Q: The target is a Crp/Fnr family transcriptional regulator from Phaeodactylibacter: MVSADKSAWVRRCLKALPAELQEHLLREGRLAELPAGATLLQVGQYVRAVPVVLSGRVKVYLTMDDRRLLLYYIRPEESCVMSFSAVLEGKPSQIVAEAEEDTALLLISSDDIPQLLRDYPVLNLLFFRQYQQRYAGLVDNIGQVLFHRLDERLLSYLQERCRLTGHRIVEVTHRELAEDLGTVREVITRTLKKLEAEGLVRSLGDGALEVC

The starting design is a 93-residue minibinder: DISELYDVVKKALFEDDDSDSSVANFVKEEYLELAKNFPNKEKFRKIQDRIKELFEKADPDEQVEVFRIAFRVLFALISYKRYLVYGGRRRRQ

Predicted complex (target, then binder):
């Protein structure tokens, strides 16, 4: 149950939903606050709750041994379609979800999901629209991998981070870039030098890049 | 019909086999075929338009079944992305 002193703020975050659904989520949902870097969901974990992001941002990726593959970010007013899928299929998570910055979530118990979908059919449409968004983004990303060189992919990645944060400065290490783009740190370092030489990025020191 | 769409989507993107090993085999055997078809983004858009039509005509219980189809398509694309980024480098033994 969302506490009374946070209810007004949570309602504002849920304002696109019918009031009856908002009240249900305030009563039956659970507010969770995660610091940057905290893990929300691990591969192999059964999904006990489907999150709705109220503030902050959640990064969703696959893991392969010591490597990872970025799938998408979850922004305020969005939920995790892969968590929702896992609940519907009764299967463990195939993804990792991690708070990219300090993040507030409304957690919907997985046990409530089947009845919630029957009682509030609009929720089907909301998840379907998010599925469509993820599908379109994945198709575009696959196109980037197939038809664009790594330097173009790296620049696109940085530009997306700028769009998500609203700033031209991206706080990211070469190791993190290598992980997110599916390569090694040395290749990222070489690629960034190329982009710098082209005037497209500028290193600001340890862990920070400016997109020009 | 939902099952009719499912068969069309399966044939358009991958083999109709629900096991994890079957999905892995599909991705291995059809990587070149999927890559050939991917420049034709119109095909992927038409599949989504058809899924959207089924969703809009479905009652709430049927919409859950449309989700199951939609998620399989999404997972196939995720598996293809995984192959493109990692599969050609060090996992071919």
């Amino acid at each position: 149950m969302v506490s009374a002193d946070k209810s007004a703020w949570v309602r504002r975050c849920l304002k696109a939903l019918p009031a009856e659904l908002q009240e249900h989520l305030l009563r039956e949902g659970r507010l969770a606050e995660l610091p940057a870097g905290a893990t929300l969901l691990q591969v192999g974990q059964y999904v006990r709750a489907v999150p709705v992001v109220l503030s902050g941002r959640v990064k969703v990726y696959l893991t392969m041994d010591d490597r990872r593959l970025l799938l998408y970010y979850i922004r305020p007013e969005e939920s995790c379609v892969m968590s929702f899928s896992a609940v519907l299929e009764g299967k463990p998570s195939q993804i990792v979800a991690e708070a990219e910055e300090d993040t507030a979530l409304l957690l919907i118990s997985s046990d409530d999901i089947p009845q919630l979908l029957r009682d509030y059919p609009v929720l089907n449409l909301l998840f379907f629209r998010q599925y469509q968004q993820r599908y379109a983004g994945l198709v575009d990303n696959i196109g980037q991998v197939l038809f664009h060189r790594l330097d173009e992919r790296l620049l696109s990645y940085l530009q997306e981070r700028c769009r998500l944060t609203g700033h031209r400065i991206v706080e990211v290490t070469h190791r993190e870039l290598a992980e997110d783009l599916g390569t090694v740190r040395e290749v990222i370092t070489r690629t960034l030098k190329k982009l710098e030489a082209e005037g497209l990025v500028r290193s600001l020191g340890d862990g920070a890049l400016e997109v020009c | 019909d939902i099952s009719e769409l499912y068969d069309v989507v399966k044939k358009a993107l991958f083999e109709d086999d629900d096991s994890d090993s079957s999905v892995a085999n599909f991705v291995k055997e059809e990587y070149l075929e999927l890559a050939k078809n991917f420049p034709n983004k119109e095909k992927f858009r038409k599949i989504q338009d058809r899924i959207k039509e089924l969703f809009e005509k479905a009652d709430p219980d049927e919409q859950v079944e449309v989700f199951r189809i939609a998620f399989r398509v999404l997972f196939a694309l995720i598996s293809y992305k995984r192959y493109l980024v990692y599969g050609g480098r060090r996992r071919r033994q």

How does it sit?

A: The binder lays its third and fourth helices against a largely hydrophobic surface. Helix 3 covers target Phe128, Tyr131 and Tyr135, while helix 4 runs from target Asn124 to the strands bearing Met64 and Leu69. All structures and outcomes here are computed, with no binding measured. Each round alters the parent, meaning the best design so far.

Q: The first substitution is Arg89Leu, at a helix 4 position with no steady target contact. If that were the only difference, would binding remain the same?

A: No, it is predicted to fall sharply. The variant cannot be placed reliably on the target, and the contacts do not explain why.

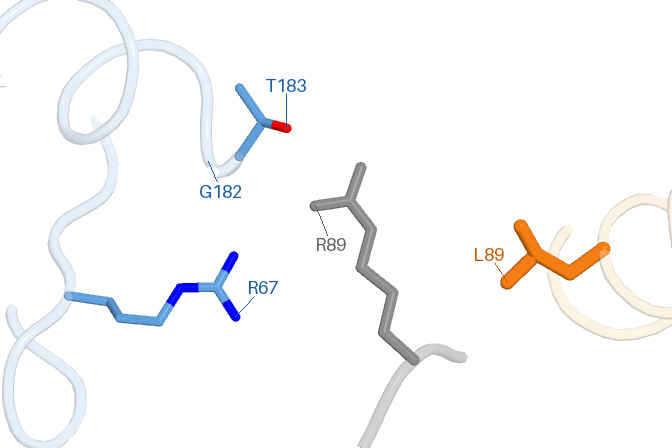
Arg89Leu overlaid on the parent's pose, with the old side chain gray, the new one orange, and target Arg67, Gly182 and Thr183 blue. In every panel, a dashed line is a polar contact in that particular model; a bond that most other predictions lack is treated as absent in the text.

Q: Binder Leu74, in helix 4, rests against target Tyr131 and Tyr135. Could Leu74Met cost the binder some grip?

A: Yes, the modelled grip loosens greatly, leaving no dependable pose. Branched leucine may fit these rings better than flexible methionine.

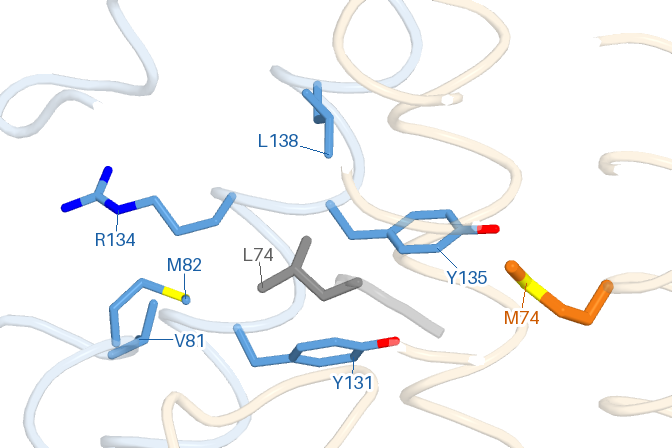
Leu74Met overlaid on the parent's pose, near target Tyr131, Arg134 and Tyr135.

Q: Arg90, also in helix 4, has no lasting target contact. Would Arg90Glu be a step backward?

A: No, the prediction is more like standing still, so the parent stays. Glutamate finds no partner either, which may be why the charge reversal is tolerated. Elsewhere, the backbone of binder Phe44 gains a hydrogen bond to target Tyr135.

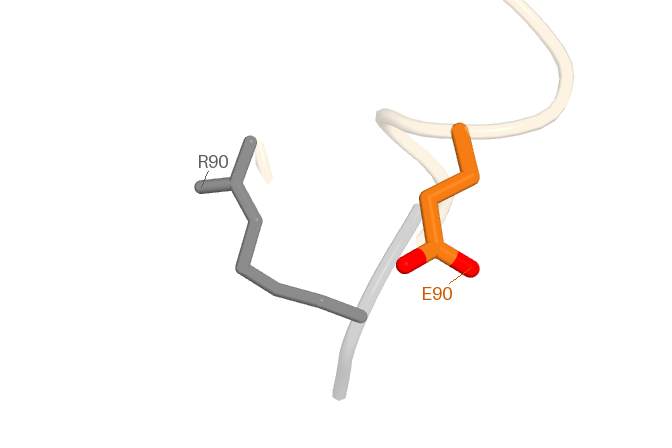
Arg90Glu, with no target residue close enough to draw.

Q: Binder Pro60 grazes target Asn124. With Pro60Glu alone, would binding remain the same?

A: No, predicted binding drops steeply, and the placement becomes uncertain. A charged side chain may be a poor match for this spot early in helix 4.

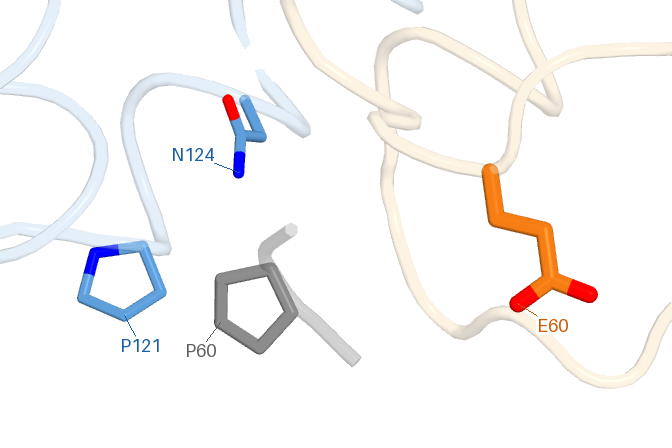
Pro60Glu overlaid on the parent's pose, near target Pro121 and Asn124.

Q: In helix 4, Val85 leans on target Leu69 and Gly182, while Arg91 has no steady partner. Could Val85Ser/Arg91Gly weaken the grip?

A: Yes, it is predicted to loosen badly, with no clear pose. Serine may give up a hydrophobic contact and glycine may fray the helix, but their effects cannot be separated.

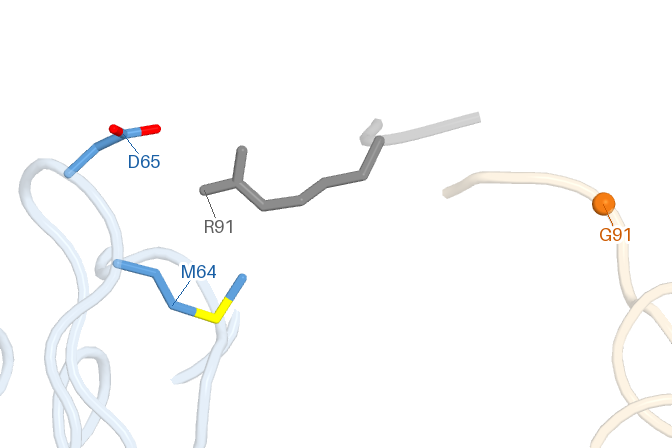
Arg91Gly overlaid on the parent's pose, near target Met64 and Asp65.

Q: Binder Arg68 forms a salt bridge with target Glu89 and a hydrogen bond to the Leu88 backbone. Further along helix 4, Phe75 meets target Gln94. Would Arg68Leu/Phe75Tyr be a step backward?

A: Yes, computed binding is far worse. The leucine touches target Leu88 and the tyrosine meets Met82 and Gln94, but the pose shifts, and binder Lys81 loses its hydrogen bond to target Asn141. Losing arginine's polar bonds is a plausible cause, though neither substitution is isolated.

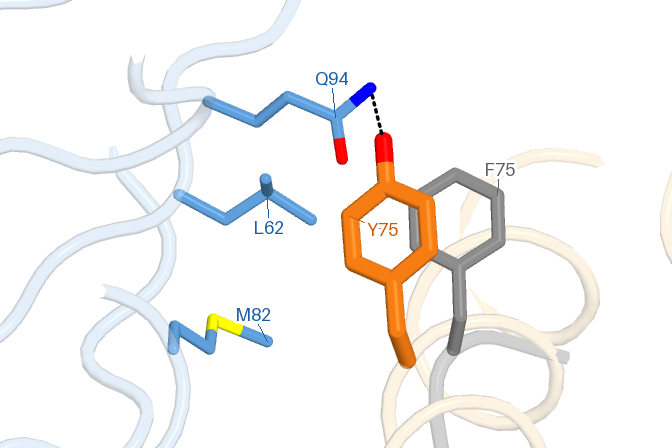
Phe75Tyr with target Leu62, Met82 and Gln94.

Q: Gln48, in helix 3, lies against target Tyr131 and Tyr135 and hydrogen-bonds to the former. Would binding be unchanged by Gln48Arg?

A: No, it is expected to decrease greatly, and no trustworthy pose emerges. Arginine's extra length and charge may not fit beside the tyrosines.

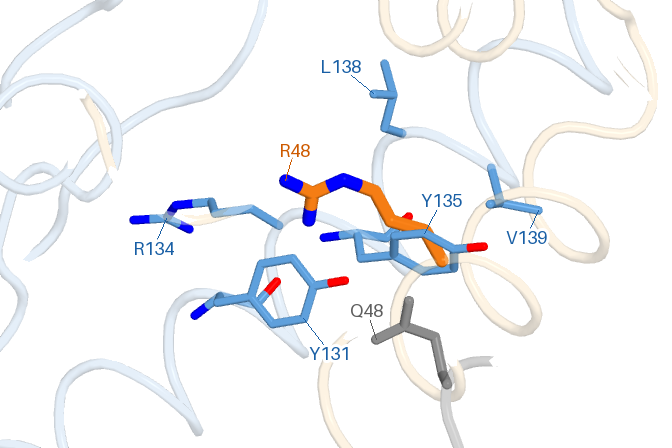
Gln48Arg overlaid on the parent's pose, near target Tyr131, Arg134 and Tyr135.

Q: Binder Ala70 sits against target Tyr131. Could Ala70Pro cost some grip?

A: Yes, a great deal in the prediction, which cannot settle on a placement. Proline lacks a backbone amide hydrogen and probably distorts helix 4 within the interface.

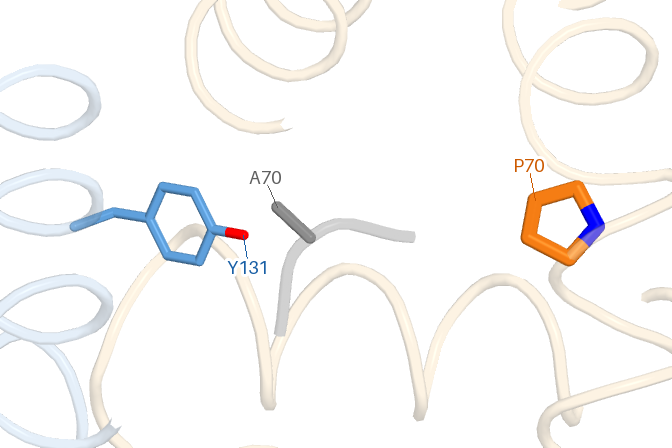
Ala70Pro overlaid on the parent's pose, beside target Tyr131.

Q: A turn further on, binder Val73 touches target Tyr135. Would Val73Leu set the design back?

A: Yes, modelled binding worsens severely, without a reliable pose. Both residues are hydrophobic, so the added bulk may be the trouble.

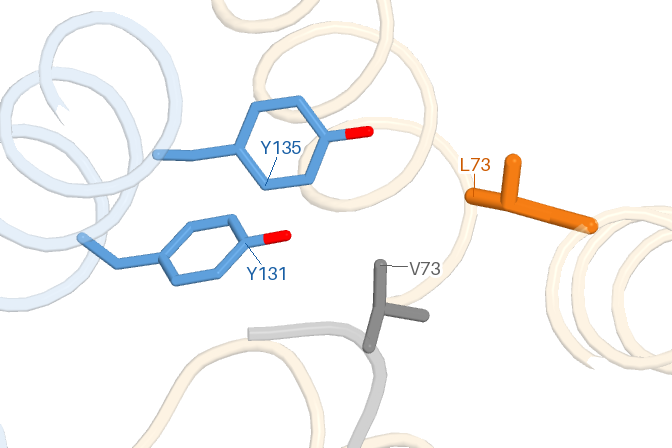
Val73Leu overlaid on the parent's pose, near target Tyr131 and Tyr135.

Q: Arg68Tyr/Arg91Lys replaces the binder arginine bonded to target Leu88 and Glu89, plus one with no steady contact. Would binding stay the same?

A: No, predicted binding falls a long way, and the pose is uncertain. Tyrosine, like leucine, cannot form the salt bridge. That casts suspicion on position 68, although both of its substitutions come paired with another.

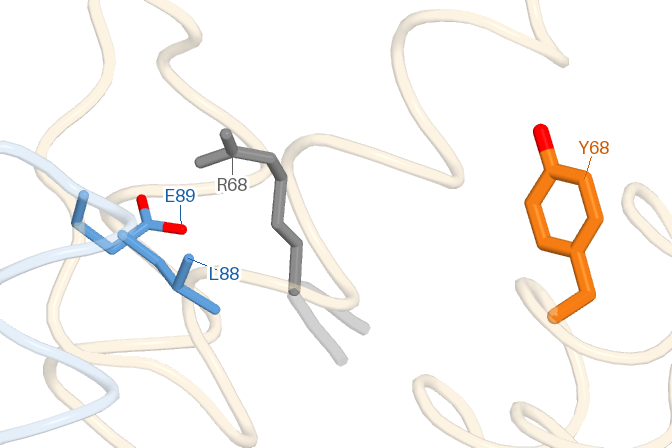
Arg68Tyr overlaid on the parent's pose, near target Leu88 and Glu89.

Q: Could Val85Met, at the binder's contact with target Leu69 and Gly182, loosen the grip?

A: Yes, the computed grip is far weaker, with no convincing placement. Together with the serine variant, this suggests a site suited to a compact hydrophobic side chain.

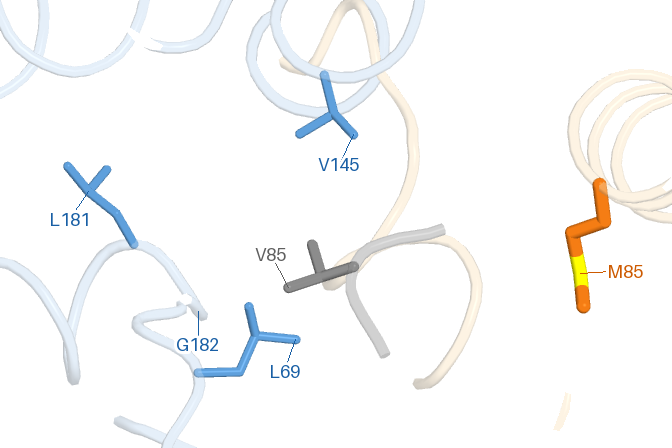
Val85Met overlaid on the parent's pose, near target Leu69, Val145, Leu181 and Gly182.

Q: At opposite ends of helix 4, Asp61 brushes target Arg118 and Arg91 has no regular partner. Would Asp61Ser/Arg91His be a step backward?

A: No, predicted binding holds about level, and the parent is kept. Neither new residue makes a lasting contact, so the originals seem dispensable.

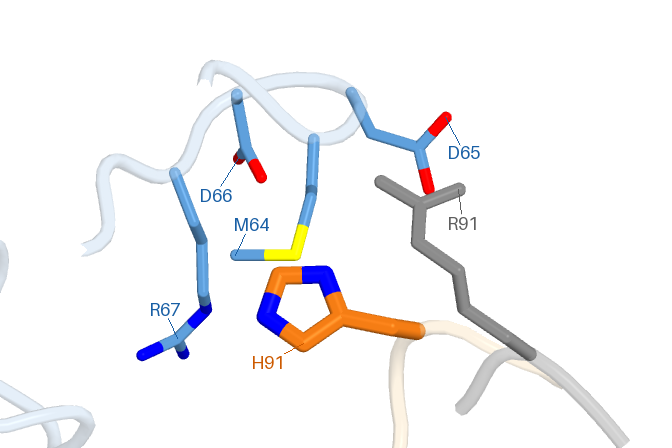
Arg91His with target Met64, Asp65, Asp66 and Arg67.

Q: Phe55 in helix 3 nestles against target Asn124, Leu125 and Phe128, and Gln63 in helix 4 hydrogen-bonds to that asparagine. With Phe55Met/Gln63Pro, would binding remain the same?

A: No, it decreases sharply in the prediction, leaving the pose unresolved. The lost aromatic ring, a proline within the helix, or both could be responsible.

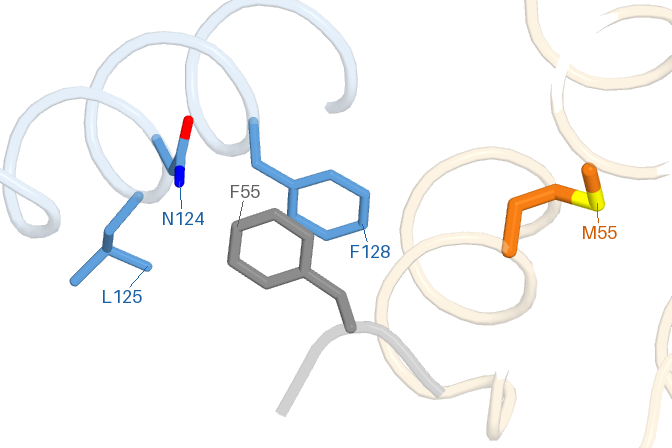
Phe55Met overlaid on the parent's pose, near target Asn124, Leu125 and Phe128.

Q: Binder Lys52, in helix 3, lies along target Phe128, while binder Arg90 has no steady contact. Could Lys52Ser/Arg90Gln cost some grip?

A: No, the modelled grip stays much as before, and the pair is not carried forward. Serine still touches target Phe128 and adds a hydrogen bond to Gln132. Such a bond may do little more than replace one to water.

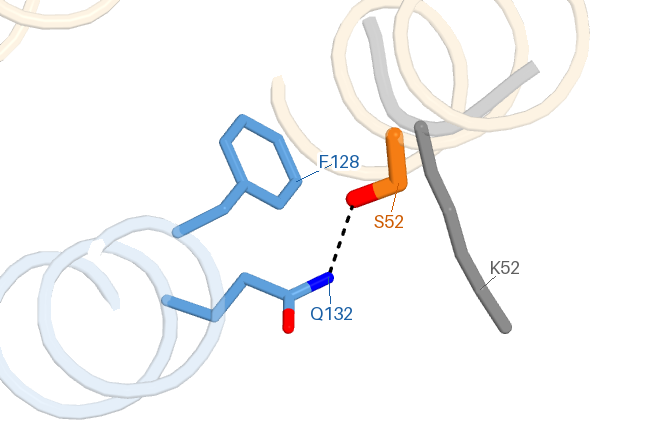
Lys52Ser with target Phe128 and Gln132.

Q: Arg45 in helix 3 has no lasting target contact, and binder Pro60 only skims target Asn124. Would Arg45Lys/Pro60Phe be a step backward?

A: No, it is a predicted step forward and becomes the parent. Lys45 stays unengaged, while Phe60 settles against target Leu117 and Arg118. Binder Arg68 loses its hydrogen bond to target Leu88. The ring probably covers nonpolar surface in a way that neither proline nor glutamate can, though the gain belongs to the pair.

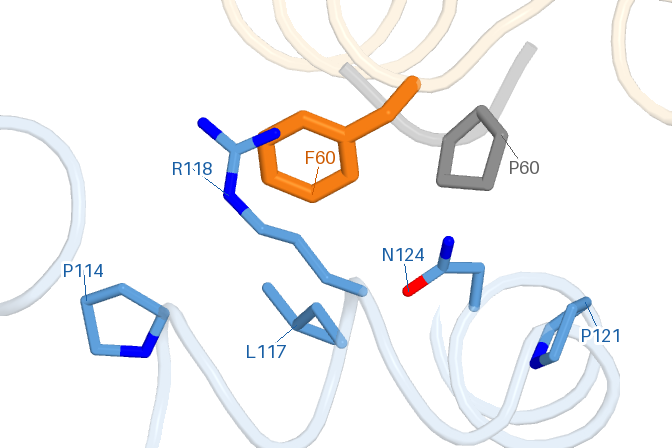
Pro60Phe with target Leu117, Arg118 and Asn124.

Q: If Ala70Gln, at the binder's contact with target Tyr131, were the only difference from this parent, would binding remain the same?

A: No, it is predicted to increase, and the substitution is kept. Gln70 reaches target Phe128 as well as Tyr131, and its backbone hydrogen-bonds to the latter. Binder Phe71 trades target Tyr131 for Leu88 and Glu89. Glutamine likely adds reach while preserving the helix, unlike proline.

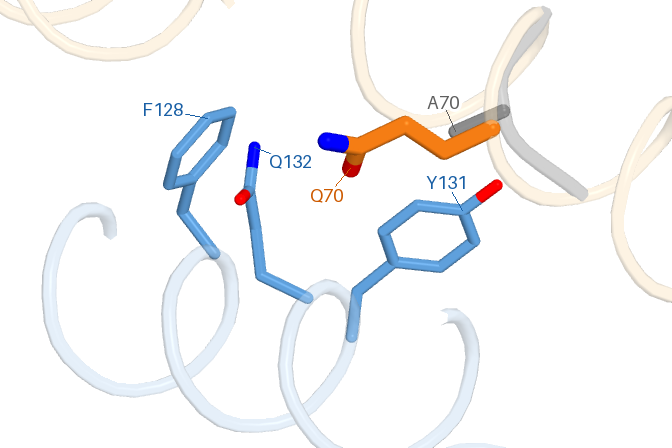
Ala70Gln with target Phe128, Tyr131 and Gln132.

Q: Would Val73Ala, shortening the binder side chain against target Tyr135, be a step backward?

A: No, computed binding improves, making this the parent. Alanine still touches target Tyr135. Binder Gln48 and Gln70 gain hydrogen bonds to the target backbone at Gln132 and Phe128, respectively, although Gln70 loses its bond to target Tyr131. A smaller residue may let the helices seat more closely, which also fits the result with leucine.

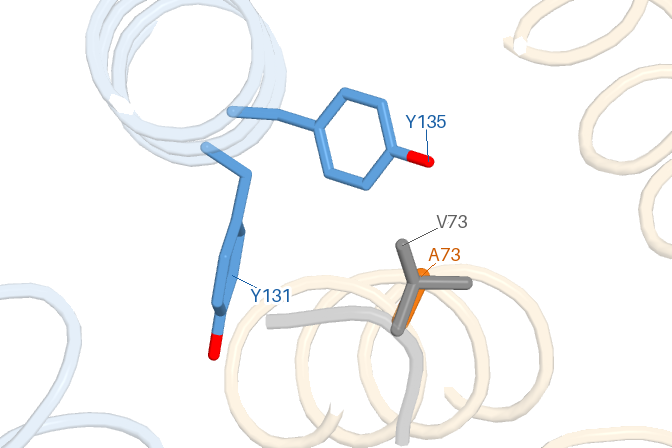
Val73Ala with target Tyr131 and Tyr135.

Q: Which design is best overall?

A: The one carrying Arg45Lys/Pro60Phe/Ala70Gln/Val73Ala, which has a confidently modelled interface and is predicted to bind far better than the start: DISELYDVVKKALFEDDDSDSSVANFVKEEYLELAKNFPNKEKFKKIQDRIKELFEKADFDEQVEVFRIQFRALFALISYKRYLVYGGRRRRQ

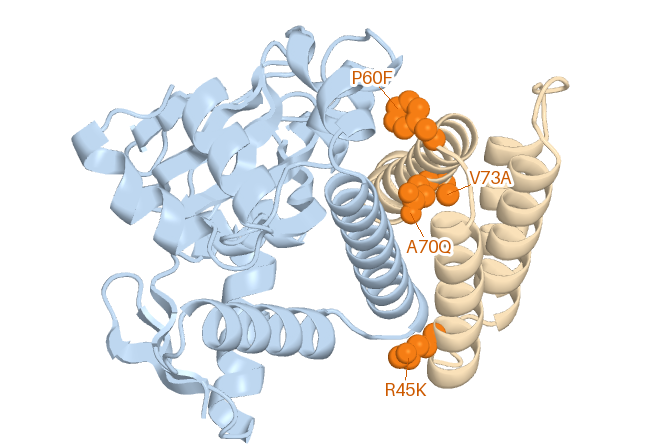
The final complex, with the target pale blue, the binder pale orange and the substituted side chains as orange spheres.

Q: What does this target want from a binder?

A: The predictions favor a long hydrophobic face on intact helices. At one end, binder Phe55 and Phe67 gather around target Phe128, and Phe60 extends the aromatic coverage to target Leu117. In the middle, binder Phe44 and Leu77 meet target Tyr135. At the far end, binder Ile78, Val85 and Tyr86 cover the target's strands. Polar links accompany this face, with salt bridges from binder Lys41 and Arg68 to target Asp140 and Glu89, and hydrogen bonds from binder Gln48, Gln63, Gln70 and Lys81. Many of these positions are never varied alone, so their importance is inferred from contacts.

Fit appears to matter as much as hydrophobicity. The predictions prefer glutamine at binder positions 48 and 70, a small residue at 73, leucine at 74 and valine at 85. They argue against proline inside helix 4, glutamate at 60, extra bulk at 73 and probably the loss of Arg68. Positions 52, 61, 90 and 91 accept some changes, but Arg89Leu warns that even a residue with no steady target contact may not be free to change.